# Nanobody designs against a BsuPI domain protein

Target sequence: MNLDYEAKVVFIPETGKRGERVTMKVDYENVDPSESDRSVLRISEYGIYDVMKKEGDRSFSWSYSIPWEAPLRTYEIEVYVLDAQGNKGPIQSVRYQVSG

Starting nanobody (VHH): EVQLLESGGGLVQPGGSLRLSCAASGFTISKAAMSWVRQAPGKGPEWVSAIYVGSGSTDYADSVKGRFTISRDNSKNTLYLQMNSLRAEDTAVYYCAKFEYRRGEGYFYRGQGTLVTVSS

Backbone model:
């Protein structure tokens, strides 16, 4: 697995509002498509662990309905690839702001 | 079955203090992100404070930072909110809430609430 890969957010609203459904799309750069079998999303503070929807060889999406009770803050969302053997790539961080 | 029972609300003068409690059953409180949420008359819900899974790191809305303290007692499976320097704008029904995530959906289970009235 190429350890220099980068997760690039290619689509997300700049901010999300509570009560909305938002979709984040991530492309992984500098990874061999054969090594990007799945992508995992993790937000440990909330106990969230989820497998992202595969959109292409290195492209994944995740959709989430923001609850009304969500804290108004910037979240660090962790993402990483798994290869076909289940080996983890390096964790990449994506920042996302929940506003009003 | 998950149950949350808030208590400790009441009438207090400005500048006063109250401690709210939330007795939890049906789950282990340290394994869930927990929050206090309040709803003032005629207003939508407002997030107040959270305590997160495991380590118990905490977070607060700007409007209460420095005055309110969230904590939990894992041996009693109980969440607390210590409210100091209360103001009229803190008047609300206060709800204890448990965060739950299911495949792209997040929501909070909440109890019946406890009323806090801050009035001179």
């Amino acid at each position: 697995m190429n350890l220099d890969y980068e997760a690039k957010v290619v689509f997300i609203p700049e901010t999300g509002k509570r009560g909305e459904r938002v979709t984040m799309k991530v492309d992984y750069e500098n990874v061999d498509p054969s090594e990007s079998d799945r992508s995992v999303l993790r937000i440990s503070e909330y106990g969230i662990y989820d497998v992202m929807k595969k959109e292409g060889d290195r492209s994944f999406s995740w959709s989430y309905s923001i609850p009304w009770e969500a804290p108004l803050r910037t979240y660090e969302i962790e993402v990483y690839v798994l290869d076909a053997q289940g080996n983890k790539g390096p964790i990449q961080s994506v920042r996302y702001q929940v506003s009003g | 079955e998950v149950q949350l029972l808030e208590s400790g609300g009441g009438l207090v003068q400005p500048g006063g203090s109250l401690r709210l409690s939330c007795a939890a059953s049906g789950f282990t409180i340290s394994k869930a992100a927990m929050s206090w949420v309040r709803q003032a008359p005629g207003k939508g819900p407002e997030w107040v404070s959270a305590i997160y899974v495991g380590s118990g790191s905490t977070d607060y809305a700007d409007s209460v930072k420095g005055r309110f303290t969230i904590s939990r007692d894992n041996s009693k499976n109980t969440l607390y909110l210590q409210m100091n320097s209360l103001r009229a704008e803190d008047t609300a029904v206060y709800y204890c809430a448990k965060f739950e995530y299911r495949r792209g959906e997040g929501y909070f289970y909440r109890g019946q609430g406890t009323l806090v009235t801050v009035s001179s």

The target is an intracellular proteinase inhibitor BsuPI domain-containing protein from Paenibacillaceae, possibly a single domain of it. The site spans its helical Glu45 and Tyr46, a strand surface including Ile48, Asp50, Trp62 and Tyr64, and a loop from Pro67 to Arg73. Numbering runs sequentially along each chain, not by an antibody scheme.

All structures and binding outcomes here are computed, not measured.

## Design 1: Tyr52 to Phe, Phe99 to Tyr

In the starting binder, Tyr52 in CDR2 rests against target Glu45 and Tyr46, and Phe99 in CDR3 against target Tyr46 and Ile48. Against this first lead, the pair of mutations is predicted to lose on binding. The variant has no reliable bound model to show whether removing one hydroxyl or adding the other matters.

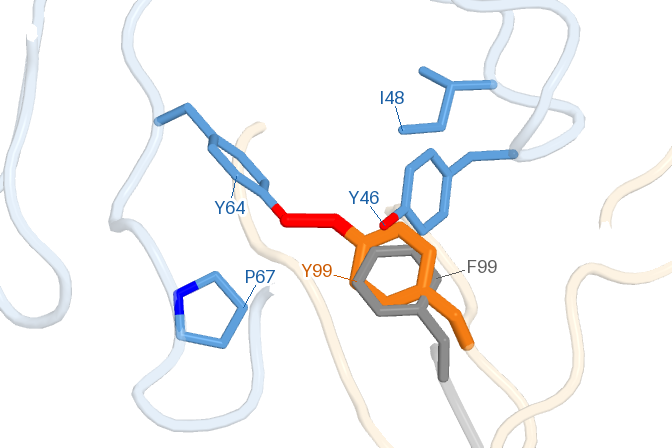
Phe99 to Tyr, with the old side chain gray, the new one orange, and target Tyr46, Ile48, Tyr64 and Pro67 blue. In every panel, a dashed line is a polar contact in that particular model; only those that persist from model to model count as bonds in the text.

## Design 2: Phe99 to Tyr, Gly106 to Ser

The same Phe99 mutation comes with one at CDR3 Gly106, which grazes target Tyr64 and Pro67. For this variant, predicted affinity declines. Its placement is uncertain, and neither mutation can be blamed alone.

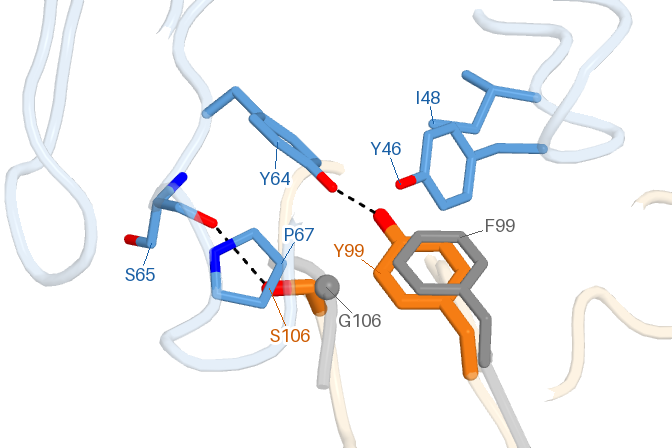
Phe99 to Tyr and Gly106 to Ser, near target Tyr46, Ile48 and Tyr64.

## Design 3: Ser57 to Tyr, Gly106 to Leu

Two small binder residues grow: Ser57 in CDR2, which only brushes target Glu45, and Gly106. The binder's modelled hold on the target is weaker. No dependable pose emerges, so crowding is only a guess.

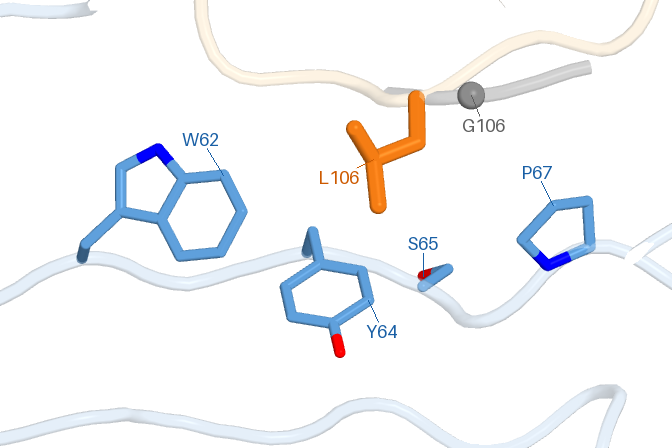
Gly106 to Leu, near target Trp62, Tyr64 and Pro67.

## Design 4: Gly106 to Asn

Binder Gly106, beside target Tyr64 and Pro67, now changes alone. After the mutation, the binder is predicted to bind more loosely. Its contacts are unresolved, but Asn, like Leu, may be too large here.

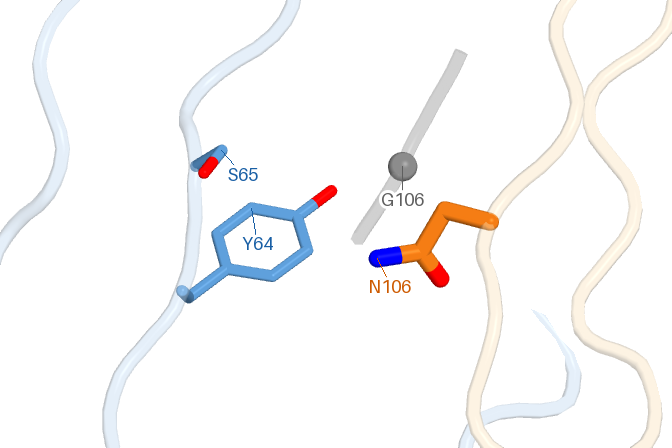
Gly106 to Asn, overlaid on the earlier pose, with target Tyr64 and Ser65.

## Design 5: Ala33 to Phe, Phe108 to Arg

Ala33 in CDR1 touches target Tyr46, while Phe108 in CDR3 lies against target Pro67 and Glu69. Against the current lead, the pair is expected to lose on binding, so the starting design stays. A charged Arg may cover the proline poorly, though there is no trustworthy pose to confirm it.

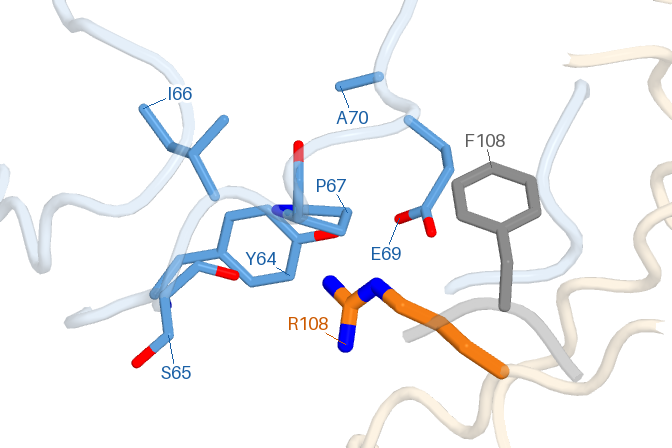
Phe108 to Arg, overlaid on the earlier pose, with target Pro67 and Glu69.

## Design 6: Val53 to Ile, Arg103 to His

Val53 in CDR2 contacts target Glu45 and Tyr46, bonding backbone to backbone with Glu45. Arg103 in CDR3 has no steady partner. For this variant, predicted affinity improves, and it becomes the current lead.

Ile53 keeps the same contacts and His103 gains no stable ones, so the contacts do not explain the improvement.

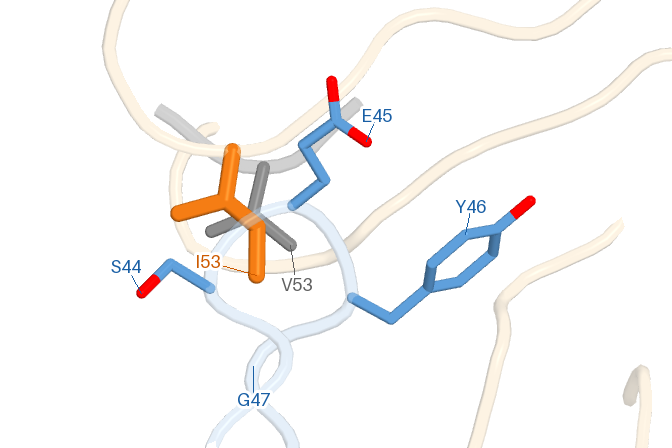
Val53 to Ile, near target Glu45 and Tyr46.

## Design 7: Ala33 to Phe, Gly106 to Ser

Binder Ala33 sits on target Tyr46, and binder Gly106 skims target Tyr64, Ser65 and Pro67. In this variant, the predicted hold is stronger, and both mutations carry forward.

Phe33 reaches target Pro71 as well as Tyr46, and Ser106 settles against target Tyr64. Binder Tyr52 gains hydrogen bonds to target Tyr46 and Arg73, and binder His103 to target Asp50, although binder Asp59 loses its salt bridge to target Arg73. Fuller packing probably helps. Both mutations appear in earlier losing pairs, so their partners or the background seem to matter.

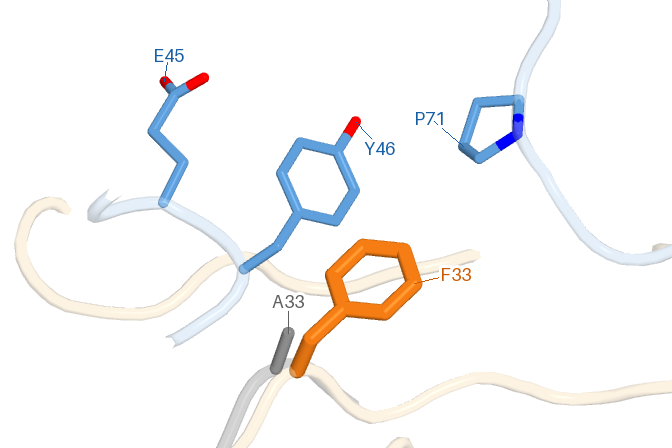
Ala33 to Phe, near target Glu45, Tyr46 and Pro71.

## Design 8: Ile53 to Ala, Phe99 to Tyr

Binder Ile53 lies on target Glu45 and Tyr46, and binder Phe99 on target Tyr46 and Ile48. After these mutations, the binder is expected to bind much more loosely. It cannot be placed reliably, but Ala may be too small to support CDR2 against the helix.

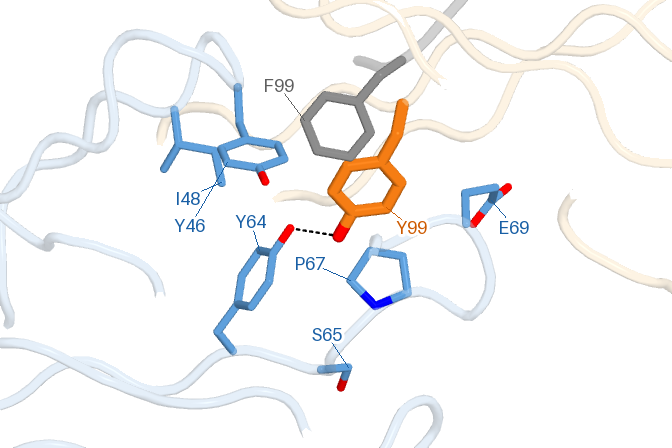
Phe99 to Tyr, near target Tyr46, Ile48 and Glu69.

## Design 9: Gly54 to Tyr, Phe108 to Ile

Gly54 in CDR2 makes no lasting contact, while binder Phe108 covers target Pro67 and Glu69. Against the current lead, the pair wins on predicted binding and is kept.

Tyr54 lies against target Ser44 and Glu45, and binder Ile53, Tyr54 and Ser55 all gain hydrogen bonds to that glutamate. Ile108 still touches target Glu69. The closer grip on the helix is a plausible cause, though neither mutation is tested alone.

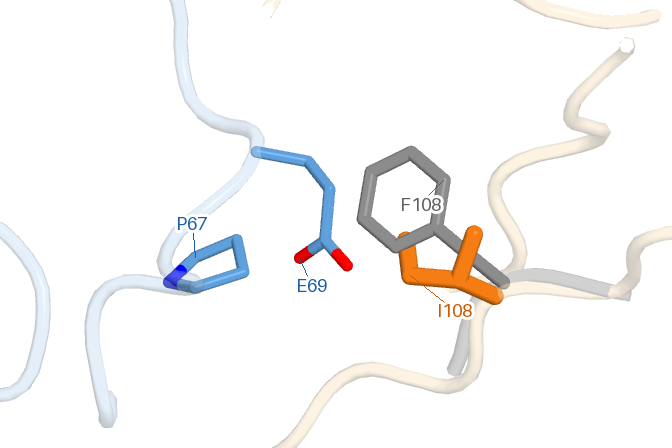
Phe108 to Ile, near target Pro67 and Glu69.

## Design 10: Ile53 to Val, His103 to Arg

Both binder positions revert. Ile53 contacts target Glu45 and Tyr46, and His103 touches and hydrogen-bonds to target Asp50. For this variant, computed affinity declines sharply.

Arg103 forms a salt bridge with target Asp50, but Val53 keeps only part of the hydrogen bonding to target Glu45, and binder Tyr54 lets go of that residue. The new charge pair apparently cannot offset the losses.

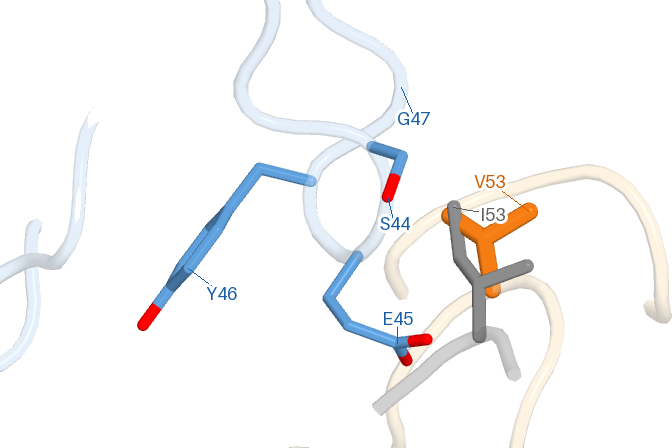
Ile53 to Val, near target Ser44, Glu45 and Tyr46.

## Design 11: Ile53 to Leu, Tyr101 to Met

Binder Ile53 sits on the target helix. Tyr101 in CDR3 spreads over target Ile48, Asp50, Trp62 and Tyr64, hydrogen-bonding to Asp50 and Trp62. In this variant, the expected hold is far weaker.

No convincing complex results. Met lacks Tyr's ring and hydroxyl, and Leu branches differently from Ile, so either could be responsible.

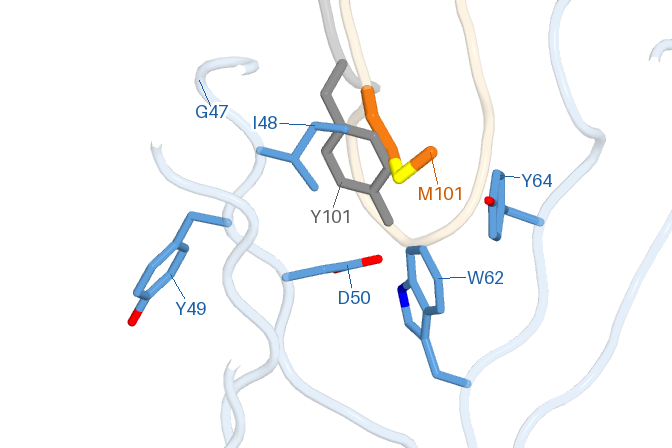
Tyr101 to Met, near target Ile48, Asp50, Trp62 and Tyr64.

## Design 12: Phe99 to Val, Glu105 to Gln

Binder Phe99 meets target Tyr46 and Ile48. Glu105 in CDR3 forms a salt bridge with target Arg21 and a hydrogen bond with target Ser65. After these mutations, the binder is predicted to bind far more loosely.

Val99 touches target Glu69 instead, and neutral Gln105 keeps only glancing contacts. The framework gains contacts with target Trp68 and Glu69, while CDR2 loses some with target Glu45. The binder may be tilting away from the helix.

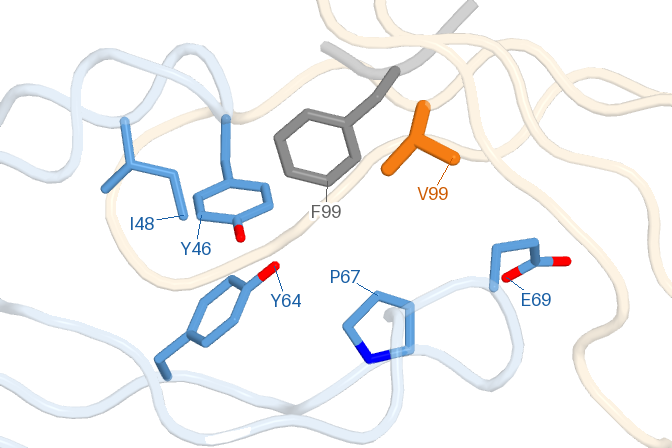
Phe99 to Val, near target Tyr46, Ile48 and Glu69.

## Design 13: Ile53 to Val

Binder Ile53, on target Glu45 and Tyr46, reverts alone. Against the current lead, this mutation loses on computed binding.

Val53 retains the backbone pairing but drops a further hydrogen bond to target Glu45, and binder Tyr54 leaves target Ser44 and Glu45. Ile's extra carbon probably helps position its neighbour. The steeper fall in design 10 suggests that His103 also contributes.

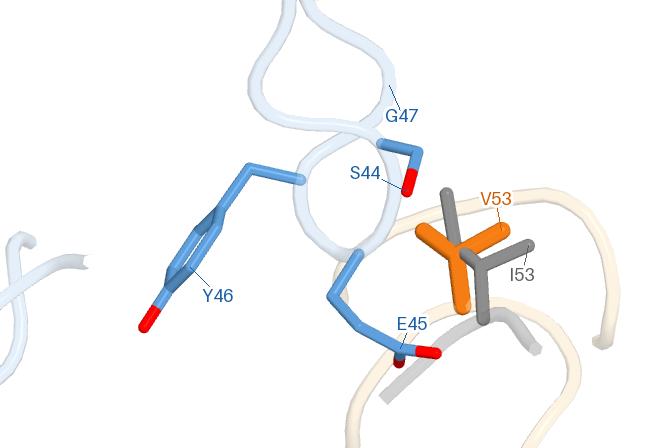
Ile53 to Val, beside target Ser44, Glu45 and Tyr46.

## Design 14: Phe33 to Arg, Tyr52 to Thr

Both binder rings contact target Tyr46, with Phe33 also on target Pro71 and Tyr52 on target Glu45. For this variant, predicted affinity declines steeply.

Arg33 forms a salt bridge with target Glu45, but Thr52 hardly reaches that residue and binder Ile53 loses its grip on it. The new charge pair seems a poor exchange for aromatic packing and backbone pairing.

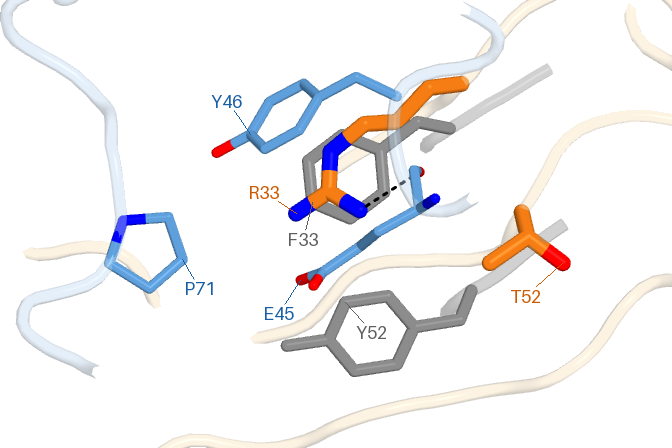
Phe33 to Arg and Tyr52 to Thr, near target Glu45, Tyr46 and Pro71.

## Design 15: Ile53 to Gly, Glu105 to Asp

Binder Ile53 rests on the target helix, and binder Glu105 reaches target Arg21 and Ser65. In this variant, the modelled hold is much weaker. The bound arrangement is unclear, but Gly may loosen CDR2, and Asp may fall short of its partners.

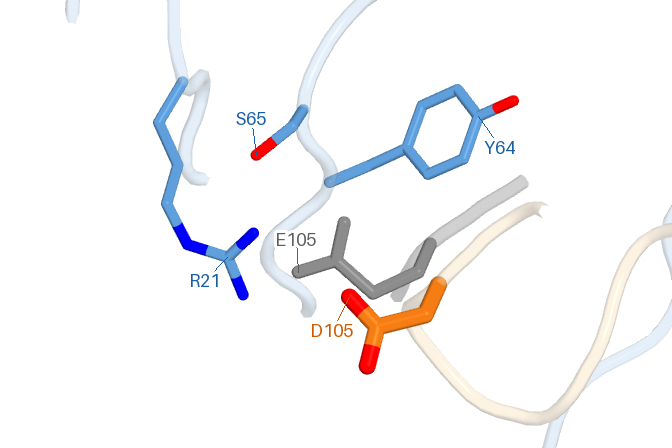
Glu105 to Asp, near target Arg21, Tyr64 and Ser65.

## Design 16: Ile53 to Thr, Tyr101 to Arg

Binder Ile53 contacts target Glu45 and Tyr46, while binder Tyr101 covers the strands around target Asp50. After these mutations, the binder is expected to bind much more loosely. No pose is well supported. Thr is smaller and more polar than Ile, and Arg may fit the largely nonpolar strand patch badly despite the aspartate.

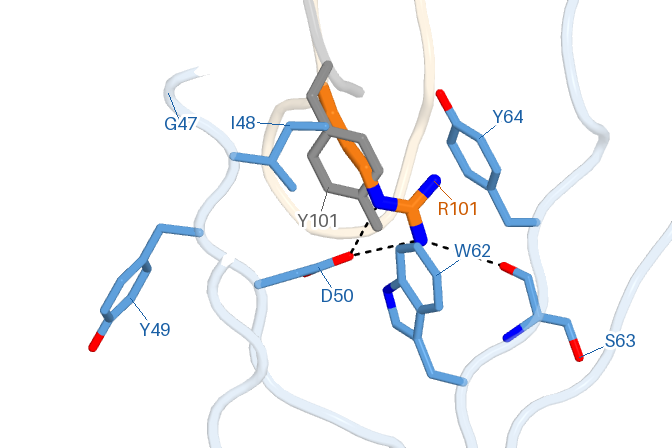
Tyr101 to Arg, near target Ile48, Asp50 and Trp62.

## Design 17: Phe99 to Tyr

Binder Phe99, against target Tyr46 and Ile48, gains a hydroxyl with no accompanying mutation. Against the current lead, this is predicted to win on binding and is kept.

Tyr99 now lies against target Glu69 and hydrogen-bonds to its backbone. Framework Pro45 gains contacts with target Arg18 and Trp68, and framework Trp47 with target Ala70, while binder Ile53 leaves target Tyr46. The hydroxyl probably anchors the binder to the target loop. The losses in designs 1, 2 and 8 may reflect the accompanying mutations or the earlier backgrounds.

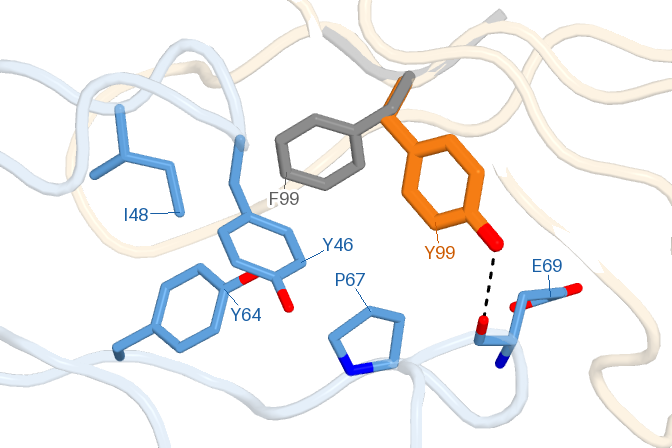
Phe99 to Tyr, beside target Tyr46, Ile48, Pro67 and Glu69.

## The final design

Design 17 is the overall best and is predicted to bind far better than the start. It carries Ala33 to Phe, Val53 to Ile, Gly54 to Tyr, Phe99 to Tyr, Arg103 to His, Gly106 to Ser and Phe108 to Ile.

Final sequence: EVQLLESGGGLVQPGGSLRLSCAASGFTISKAFMSWVRQAPGKGPEWVSAIYIYSGSTDYADSVKGRFTISRDNSKNTLYLQMNSLRAEDTAVYYCAKYEYRHGESYIYRGQGTLVTVSS

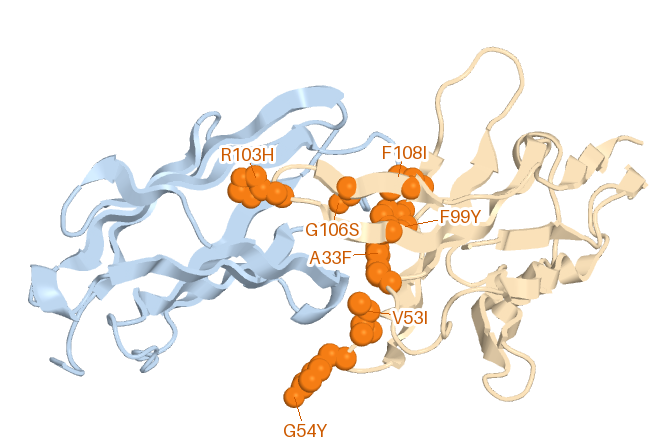
The final complex, with the target pale blue, the binder pale orange and the mutated side chains as orange spheres.

## What this target wants

At the helix, the predictions favor binder Ile53, Tyr54 and Ser55 hydrogen-bonding to target Glu45, with the binder's Phe33 and Tyr52 rings on target Tyr46. On the strands, they favor binder Tyr101 for its ring and hydroxyl, His103 against target Asp50, and a small Ser106 against target Tyr64. At the loop, they favor binder Tyr99 bonding to the backbone of target Glu69, supported by nonpolar Ile108 and the framework. Among the retained mutations, only Ile53 and Tyr99 are backed by single-mutation comparisons.

The predictions disfavor Val at binder position 53 and Asn at 106. Paired mutations also argue, less firmly, against other replacements of binder Ile53, Leu at 106, changes to Glu105, and removing the rings at 33, 52, 99 or 101. Although the site offers acidic partners, every design that introduces Arg is predicted to bind worse, even when it forms a salt bridge.